Nanobody mutants against a HigA family antidote protein

The target was a bacterial addiction module antidote protein of the HigA family, or possibly one domain of it: MAMHNPPHPGEFIQATYMDPFDLNFRYLARQLDVAASTLNRVLKTQSGVSPEMALRLSKALGRSPESWLSM

The starting binder was a nanobody (VHH): QVQLQESGGGSVQAGGSLTLSCAASGYTDSIKAMGWFRQAPGKENEGVAAIKWKSGSTTYADSVKGRFTISRDNAKDTVYLRMNSLKPEDTAIYYCASSVEHDEDEGVALYWGQGTQVTVSS

Predicted complex (target, then binder):
Amino acid sequence: MAMHNPPHPGEFIQATYMDPFDLNFRYLARQLDVAASTLNRVLKTQSGVSPEMALRLSKALGRSPESWLSM
Amino acid sequence: QVQLQESGGGSVQAGGSLTLSCAASGYTDSIKAMGWFRQAPGKENEGVAAIKWKSGSTTYADSVKGRFTISRDNAKDTVYLRMNSLKPEDTAIYYCASSVEHDEDEGVALYWGQGTQVTVSS
């Protein structure tokens, strides 16, 4: 049983991929093939990850789509 | 455009040490960072450590802080992961990753190696 809340997928993407590797917002939006506003809402923790976004994240960054959805 | 080749994996007893290496080749003049992810059996991949190429600034997963050290050799375009006090839970395929800035229209892209197995037995 977790002792704390799991991270939001936007926070996870920022901490695991974008900050350590200097990935920029433009590259990620292009790789995901999504509108900038859609990606921004996920990164700013304004929305969760839809099933379609989970598939796109899995393709671009790895991990299973189920992993992205369960965050 | 960028090829990453990992080496140094193998088997070790718990408490032991290993050092992984990853050499980048190809379009390496614009490397922004290099680092490591790992995937344990039955689990999702997770970030392990990263080092920014110009500044040398490092990031570590909480699970490896104090045990693993990432370092770089800019002259050889090589990143190293020194792994001490290894635990069975560190058993995984370790993947090298590198972020590379391409011409301004493409931004910063992430590249992956093919992985090297680390097995830690109790």

Every structure and outcome described here came from computation, and no affinity was measured. Residues are numbered sequentially along each chain, without an antibody numbering scheme.

The site centred on a target loop running from Asp19 to Leu23. In the starting model, target Phe21 lay among binder Ala33, Phe37, Ala50, Ala97, Ser99 and Leu110, while binder Lys52 formed a salt bridge with target Asp22. The binder's CDR3 loop reached the target helix carrying Tyr27 and Arg30, and its framework residues Glu44 and Asn45 met the target around Arg63. Each mutant was made from the running best, initially the starting design, and compared with it.

Gly35Phe put an aromatic ring on a CDR1 position that had only grazed target Phe21. The modelled interface deteriorated sharply, and the mutant could not be placed reliably on the target. Glycine has no side chain, so it probably left room for the target's ring that the added phenylalanine took away.

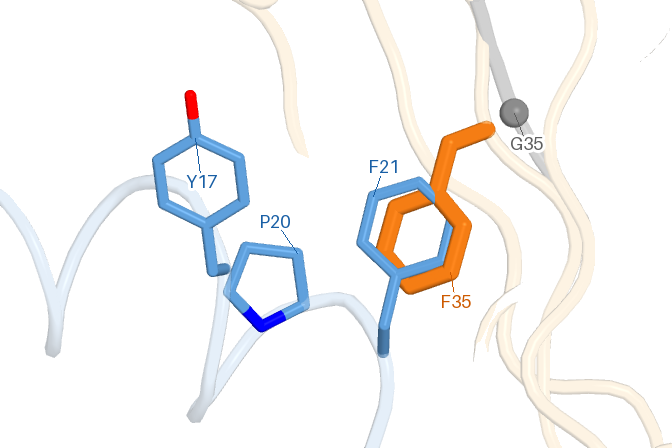
Gly35Phe laid onto the earlier design's pose, with the old residue in gray, the new side chain in orange and target Tyr17, Pro20 and Phe21 in blue. Dashes in these pictures mark polar contacts in a single prediction; some don't hold up in repeat predictions, and the text doesn't count them.

Leu110Ile moved the branch point of a CDR3 side chain that rested against target Phe21 and Leu23. By the model, this mutant was about as likely to bind as the running best, and the swap was not kept. Isoleucine held the contact with Phe21 but lost Leu23, which suggested some latitude in the shape of this hydrophobic residue.

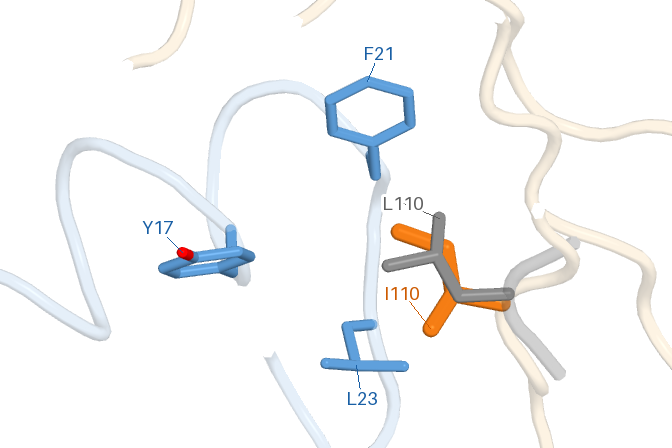
Leu110Ile beside target Tyr17, Phe21 and Leu23.

Glu106Gln removed the charge from a CDR3 residue in marginal contact with target Tyr27 and Arg30. The modelled interface held level, so glutamate stayed. The glutamine made a hydrogen bond to target Arg30, while the backbone of binder Asp105 lost its bond to that arginine. One polar contact may simply have substituted for another.

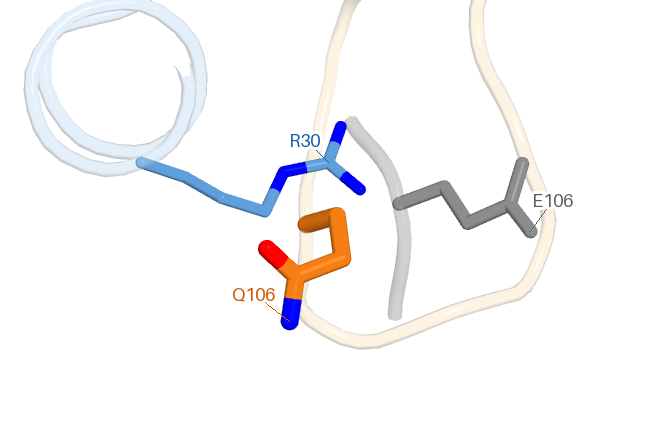
Glu106Gln with target Arg30.

In Ser99Trp, the largest side chain replaced a CDR3 serine that lay against target Phe21 and hydrogen-bonded to its backbone. The model rated this mutant far less likely to bind and found no dependable arrangement for the complex. The indole ring was presumably too large to fit so close to the target loop.

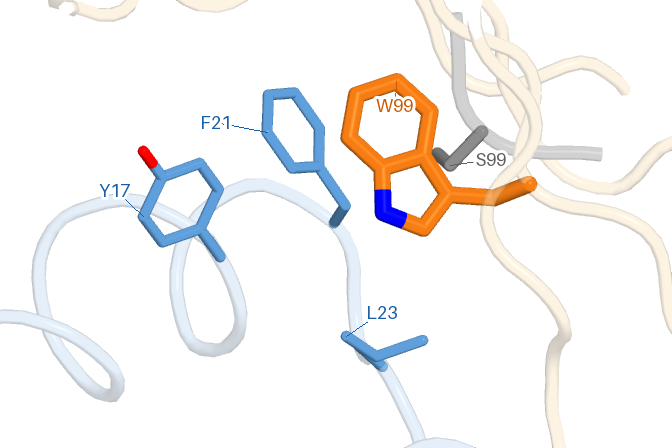
Ser99Trp near target Tyr17, Phe21 and Leu23.

Ala33Pro changed a CDR1 alanine that sat against target Phe21. The modelled interface improved, and this mutant became the running best. Proline kept the contact with Phe21 and also reached target Asp22. Elsewhere, binder Ala109 gained packing against target Leu23 and Leu28 and a backbone hydrogen bond to target Gln31, while binder Lys32 left target Asp22 and binder Val108 left target Leu23. Proline adds a little nonpolar surface and restricts the backbone, and either property could have helped seat the target loop.

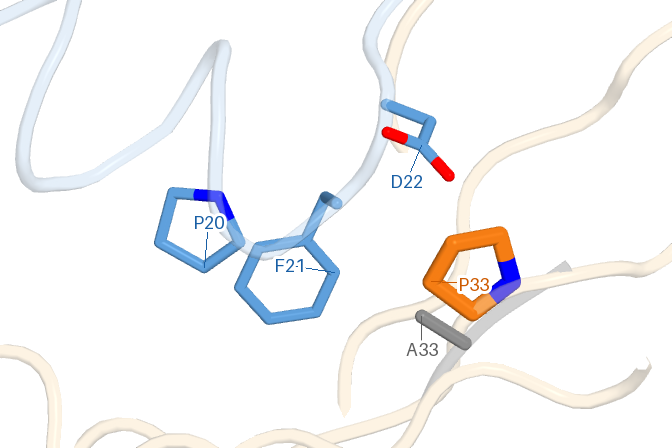
Ala33Pro alongside target Pro20, Phe21 and Asp22.

Val100Pro, made with Pro33 in place, altered a CDR3 valine that only brushed target Tyr27. The result was more likely to bind, by the model, and took over as the running best. Proline packed against Tyr27, and the binder shifted on the target. New hydrogen bonds ran from the binder backbone at Asp105 to target Gln31, at Gly107 to the backbone of target Ala60, and at Val108 to target Tyr27. Binder Ala109 gave up its packing against target Leu23, Tyr27 and Leu28. Proline rings sit well against aromatic rings, and this one may also have held CDR3 in a shape that presented its backbone to the target.

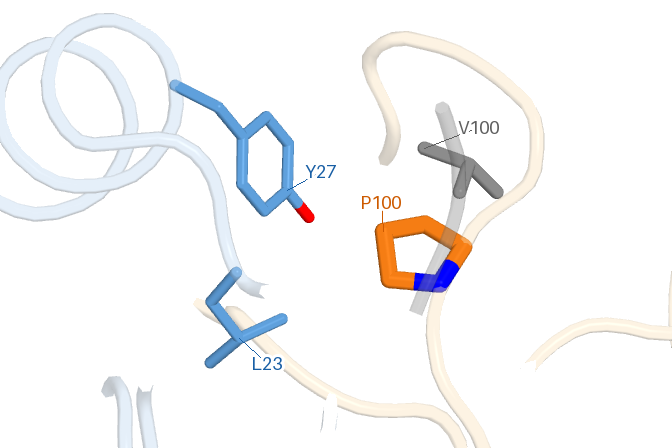
Val100Pro with target Leu23 and Tyr27.

Pro100Ala then exchanged that proline, which lay against target Tyr27, for a residue with only a methyl side chain. A large deterioration of the modelled interface followed, and the running best retained both Pro33 and Pro100. Alanine made no consistent target contact. The hydrogen bonds from binder Asp105 to target Gln31 and from binder Gly107 to target Ala60 disappeared, as did the packing of binder Thr59 against target Pro20, although binder Ser99 regained packing against target Phe21. Since neither valine nor alanine matched proline, its ring probably helped organise the rest of the loop.

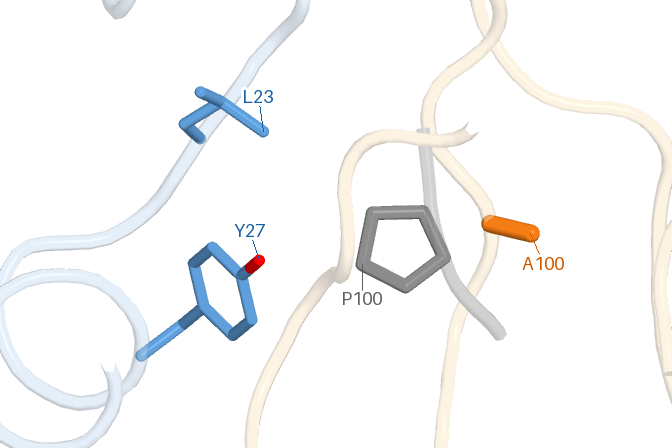
Pro100Ala next to target Leu23 and Tyr27.

Ser98Asn enlarged a CDR3 serine that had only a glancing contact with target Phe21. By the model, binding became much less likely. Asparagine touched Phe21 just as lightly, so the contacts did not explain the loss.

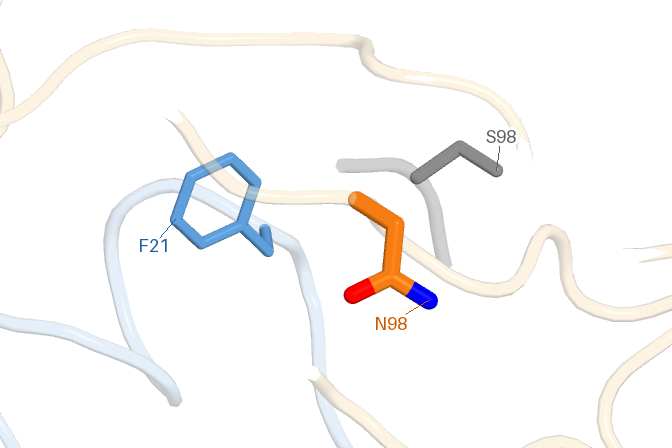
Ser98Asn with target Phe21.

Ala109Tyr introduced a phenol ring in CDR3, where alanine packed against target Ala60 and used its backbone to hydrogen-bond with target Tyr27 and the Ala60 backbone. The modelled interface deteriorated severely, leaving no trustworthy picture of the new contacts. Backbone hydrogen bonds require the chains to approach closely, and a tyrosine probably held them apart.

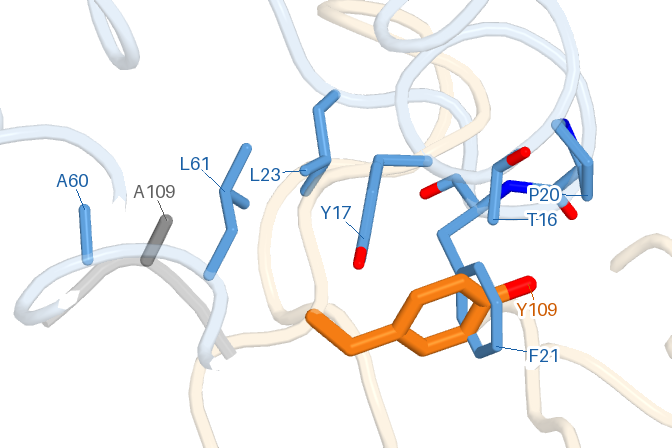
Ala109Tyr laid onto the earlier design's pose, among target residues including Tyr17, Phe21, Leu23, Ala60 and Leu61.

Ser99Asn placed an amide at the CDR3 position where serine hydrogen-bonded to the backbone of target Phe21. The predicted likelihood of binding was essentially unchanged, and serine was retained. Asparagine bonded to the backbones of target Phe21 and Asp22 and packed against target Leu23. Binder Glu104 also gained a salt bridge with target Arg30, but binder Pro100 lost its packing against target Tyr27. The gains and the loss may have offset each other; added contacts did not by themselves make a better design.

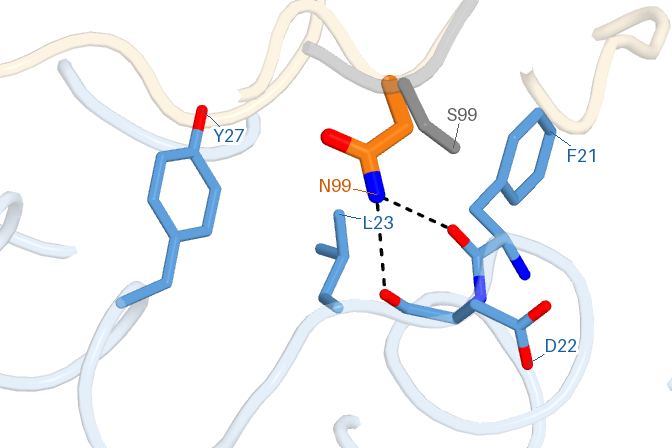
Ser99Asn with target Phe21, Asp22, Leu23 and Tyr27.

Gly107Asn added a polar side chain to the CDR3 glycine whose backbone was hydrogen-bonded to that of target Ala60. This mutant was far less likely to bind, by the model. The asparagine preserved that bond, added one to the backbone of target Gln31 and packed against target Lys59. However, binder Pro33 lost target Phe21 and Asp22, and binder Leu110 lost target Leu23, while binder Met34 came against Phe21. The local gains appeared to come at the expense of the fit around the central target loop.

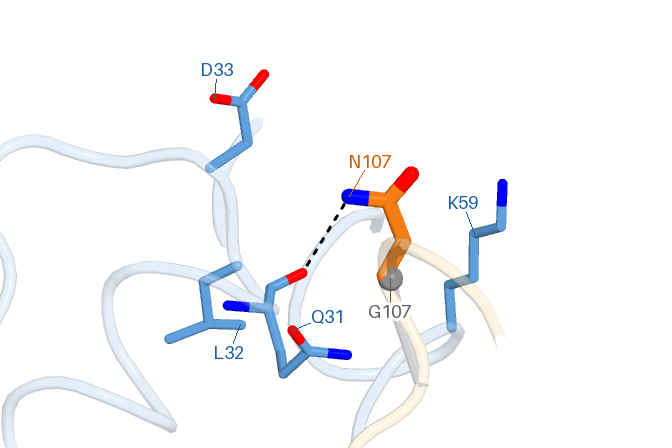
Gly107Asn near target Gln31, Leu32, Asp33 and Lys59.

Gly35Arg brought a long, positively charged side chain to the CDR1 glycine at the edge of target Phe21. The modelled interface deteriorated greatly, and no convincing complex emerged. As with phenylalanine, crowding was the likely cause, perhaps compounded here by burying a charge in nonpolar surroundings.

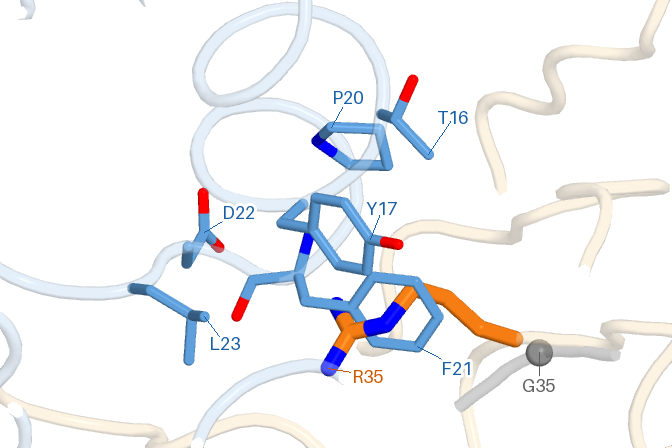
Gly35Arg laid onto the earlier design's pose, with target Thr16, Tyr17 and Pro20 through Leu23.

Gly107Leu put a hydrophobic side chain on the CDR3 glycine that paired with the backbone of target Ala60. The model made binding much less likely. Leucine packed against target Arg30, the binder moved, and the backbone hydrogen bonds from binder Asp105 to target Gln31 and from binder Ala109 to target Ala60 were lost. With polar and nonpolar replacements both costly, the loop probably relied on the small size or backbone freedom of glycine.

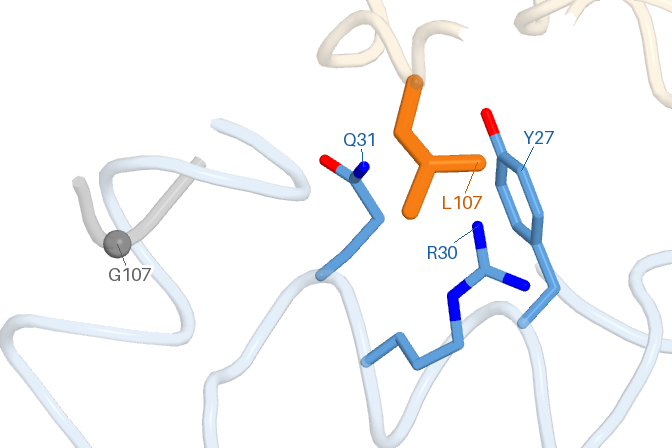
Gly107Leu with target Tyr27, Arg30 and Gln31, the old binder laid onto the new pose.

Met34Leu substituted a branched side chain for a flexible CDR1 methionine that scarcely met target Phe21. The modelled interface deteriorated markedly, and the binder's position became uncertain. So faint a contact did not account for this. The residue usually points into a nanobody's core, so leucine may have disturbed the support for neighbouring binder Pro33 and Gly35.

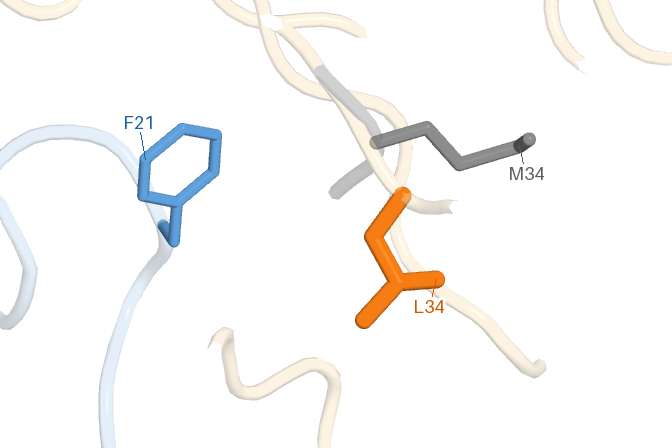
Met34Leu beside target Phe21.

Gly35Thr gave a small, branched, polar side chain to the CDR1 glycine that skirted target Phe21. By the model, the mutant was far less likely to bind, and it had no well-defined placement. Aromatic, charged and small polar residues had now fared alike here, which pointed to a need for empty space or for a backbone shape that suits glycine.

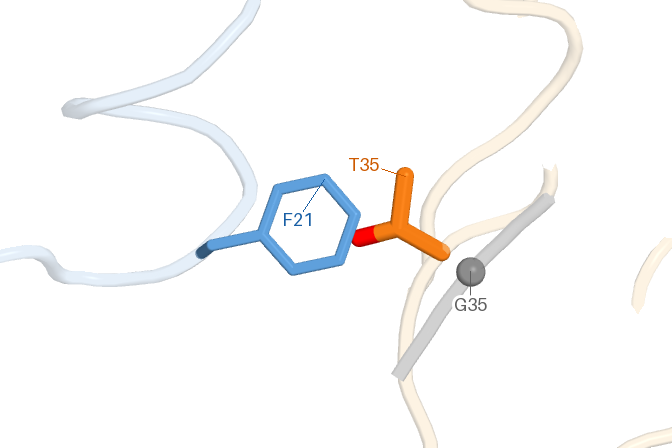
Gly35Thr laid onto the earlier design's pose, next to target Phe21.

Lys52Glu reversed the charge of a CDR2 lysine that formed a salt bridge with target Asp22, hydrogen-bonded to the backbone of target Asp19 and lay against target Pro20 and Asp22. The modelled interface deteriorated steeply, with no reliable binding geometry. Glutamate could not donate the hydrogen bond, and its negative charge was probably repelled by this acidic stretch of the target.

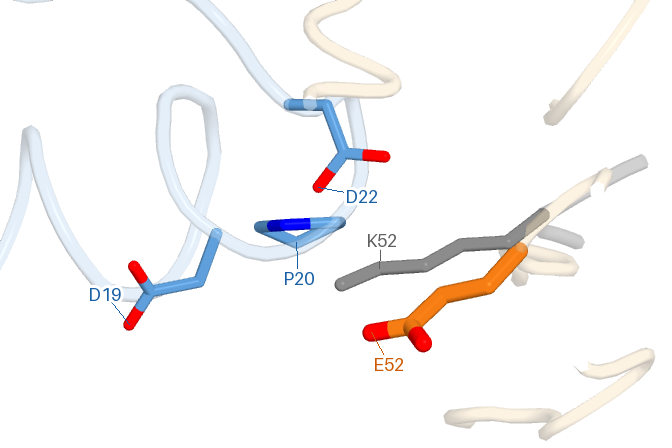
Lys52Glu laid onto the earlier design's pose, with target Asp19, Pro20 and Asp22.

Ala109Gln lengthened the CDR3 alanine that nestled against target Ala60 and made backbone hydrogen bonds to it and to target Tyr27. Binding was predicted to be far less likely, and the model could not settle on a complex. Glutamine is slimmer and more flexible than tyrosine, so their shared outcome suggested room for little more than a methyl group.

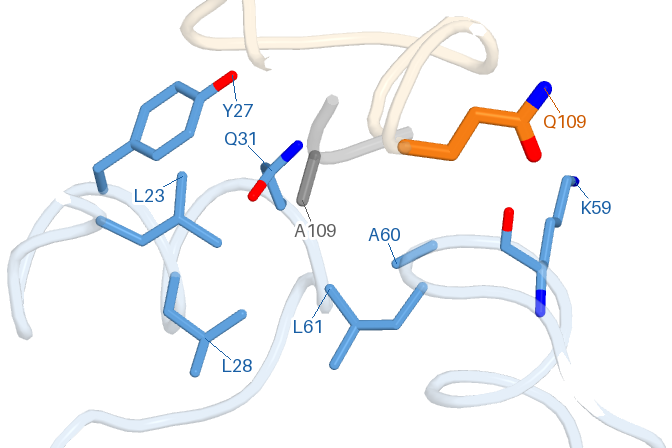
Ala109Gln among target residues including Leu23, Tyr27, Leu28, Gln31 and Ala60.

Leu110Asn put a polar residue of similar size in place of the CDR3 leucine that contacted target Phe21 and Leu23. The modelled interface deteriorated heavily, and the new contacts could not be read with confidence. Because isoleucine had been tolerated in the starting design, the likely requirement was hydrophobicity. An amide buried against these side chains would shed water without finding good hydrogen-bond partners.

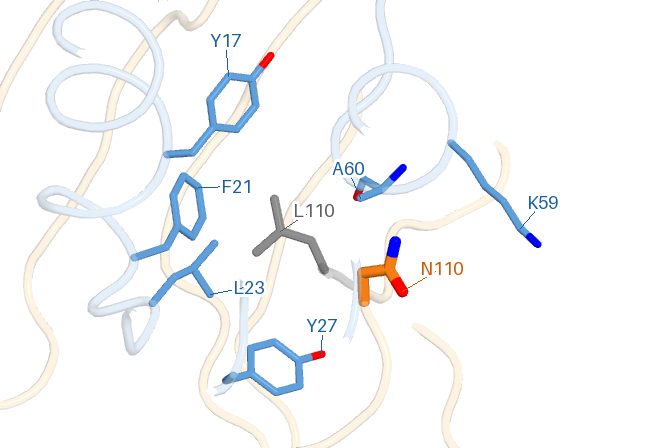
Leu110Asn laid onto the earlier design's pose, with target residues including Tyr17, Phe21, Leu23 and Tyr27.

Ser99Ala removed the hydroxyl from the CDR3 serine that bonded to the backbone of target Phe21. The modelled interface was about as good as before, and the swap was not adopted. Alanine made only light contact with target Phe21 and Leu23. The hydrogen bond thus seemed dispensable, and size best explained why serine, alanine and asparagine were acceptable where tryptophan was not.

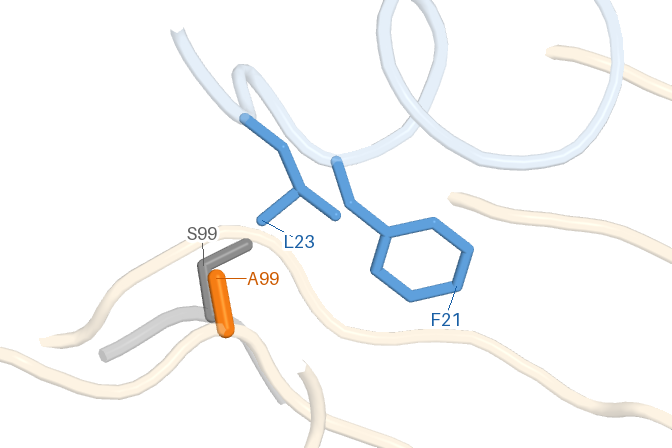
Ser99Ala with target Phe21 and Leu23.

The best design overall carried Ala33Pro and Val100Pro: QVQLQESGGGSVQAGGSLTLSCAASGYTDSIKPMGWFRQAPGKENEGVAAIKWKSGSTTYADSVKGRFTISRDNAKDTVYLRMNSLKPEDTAIYYCASSPEHDEDEGVALYWGQGTQVTVSS

By the model, it was far more likely to bind than the starting nanobody, although its interface was predicted with only moderate confidence.

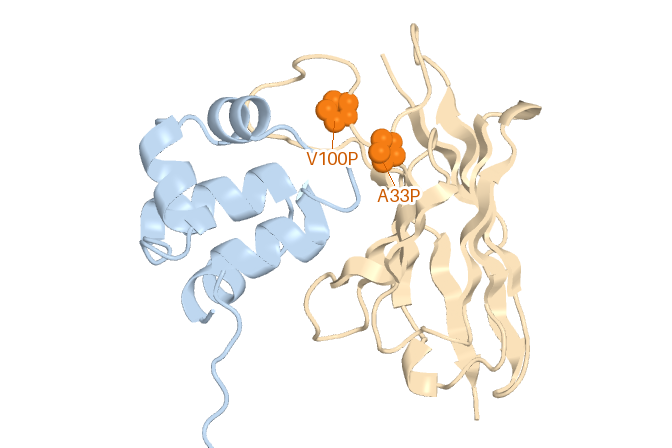
The whole final complex, with the target in pale blue, the binder in pale orange and the Ala33Pro and Val100Pro side chains as orange spheres.

The predictions favored a binder that enclosed target Phe21 in a nonpolar pocket without crowding it. Binder Pro33, Phe37, Ala50, Ala97 and Leu110 lined that pocket, with glycine preferred at 35, a hydrophobic side chain at 110 and a small or modest one at 99. At the rim, they favored the positive charge of binder Lys52 facing target Asp22. Binder Glu44 and Asn45 remained near target Arg63 and Ser64, and binder Asp103 formed a salt bridge with target Arg30, but these positions, like 37, 50 and 97, were never varied.

Along the target helices, the predictions favored proline at binder position 100 against target Tyr27, together with binder Gly107 and Ala109, whose small size probably let the CDR3 backbone hydrogen-bond to target Tyr27, Gln31 and Ala60. The binder swaps to avoid, by the model, were added bulk at 35, 107 or 109, a large ring at 99, a negative charge at 52 and a polar residue at 110. Binder Met34 and Ser98 were also better left alone, despite how little they touched the target.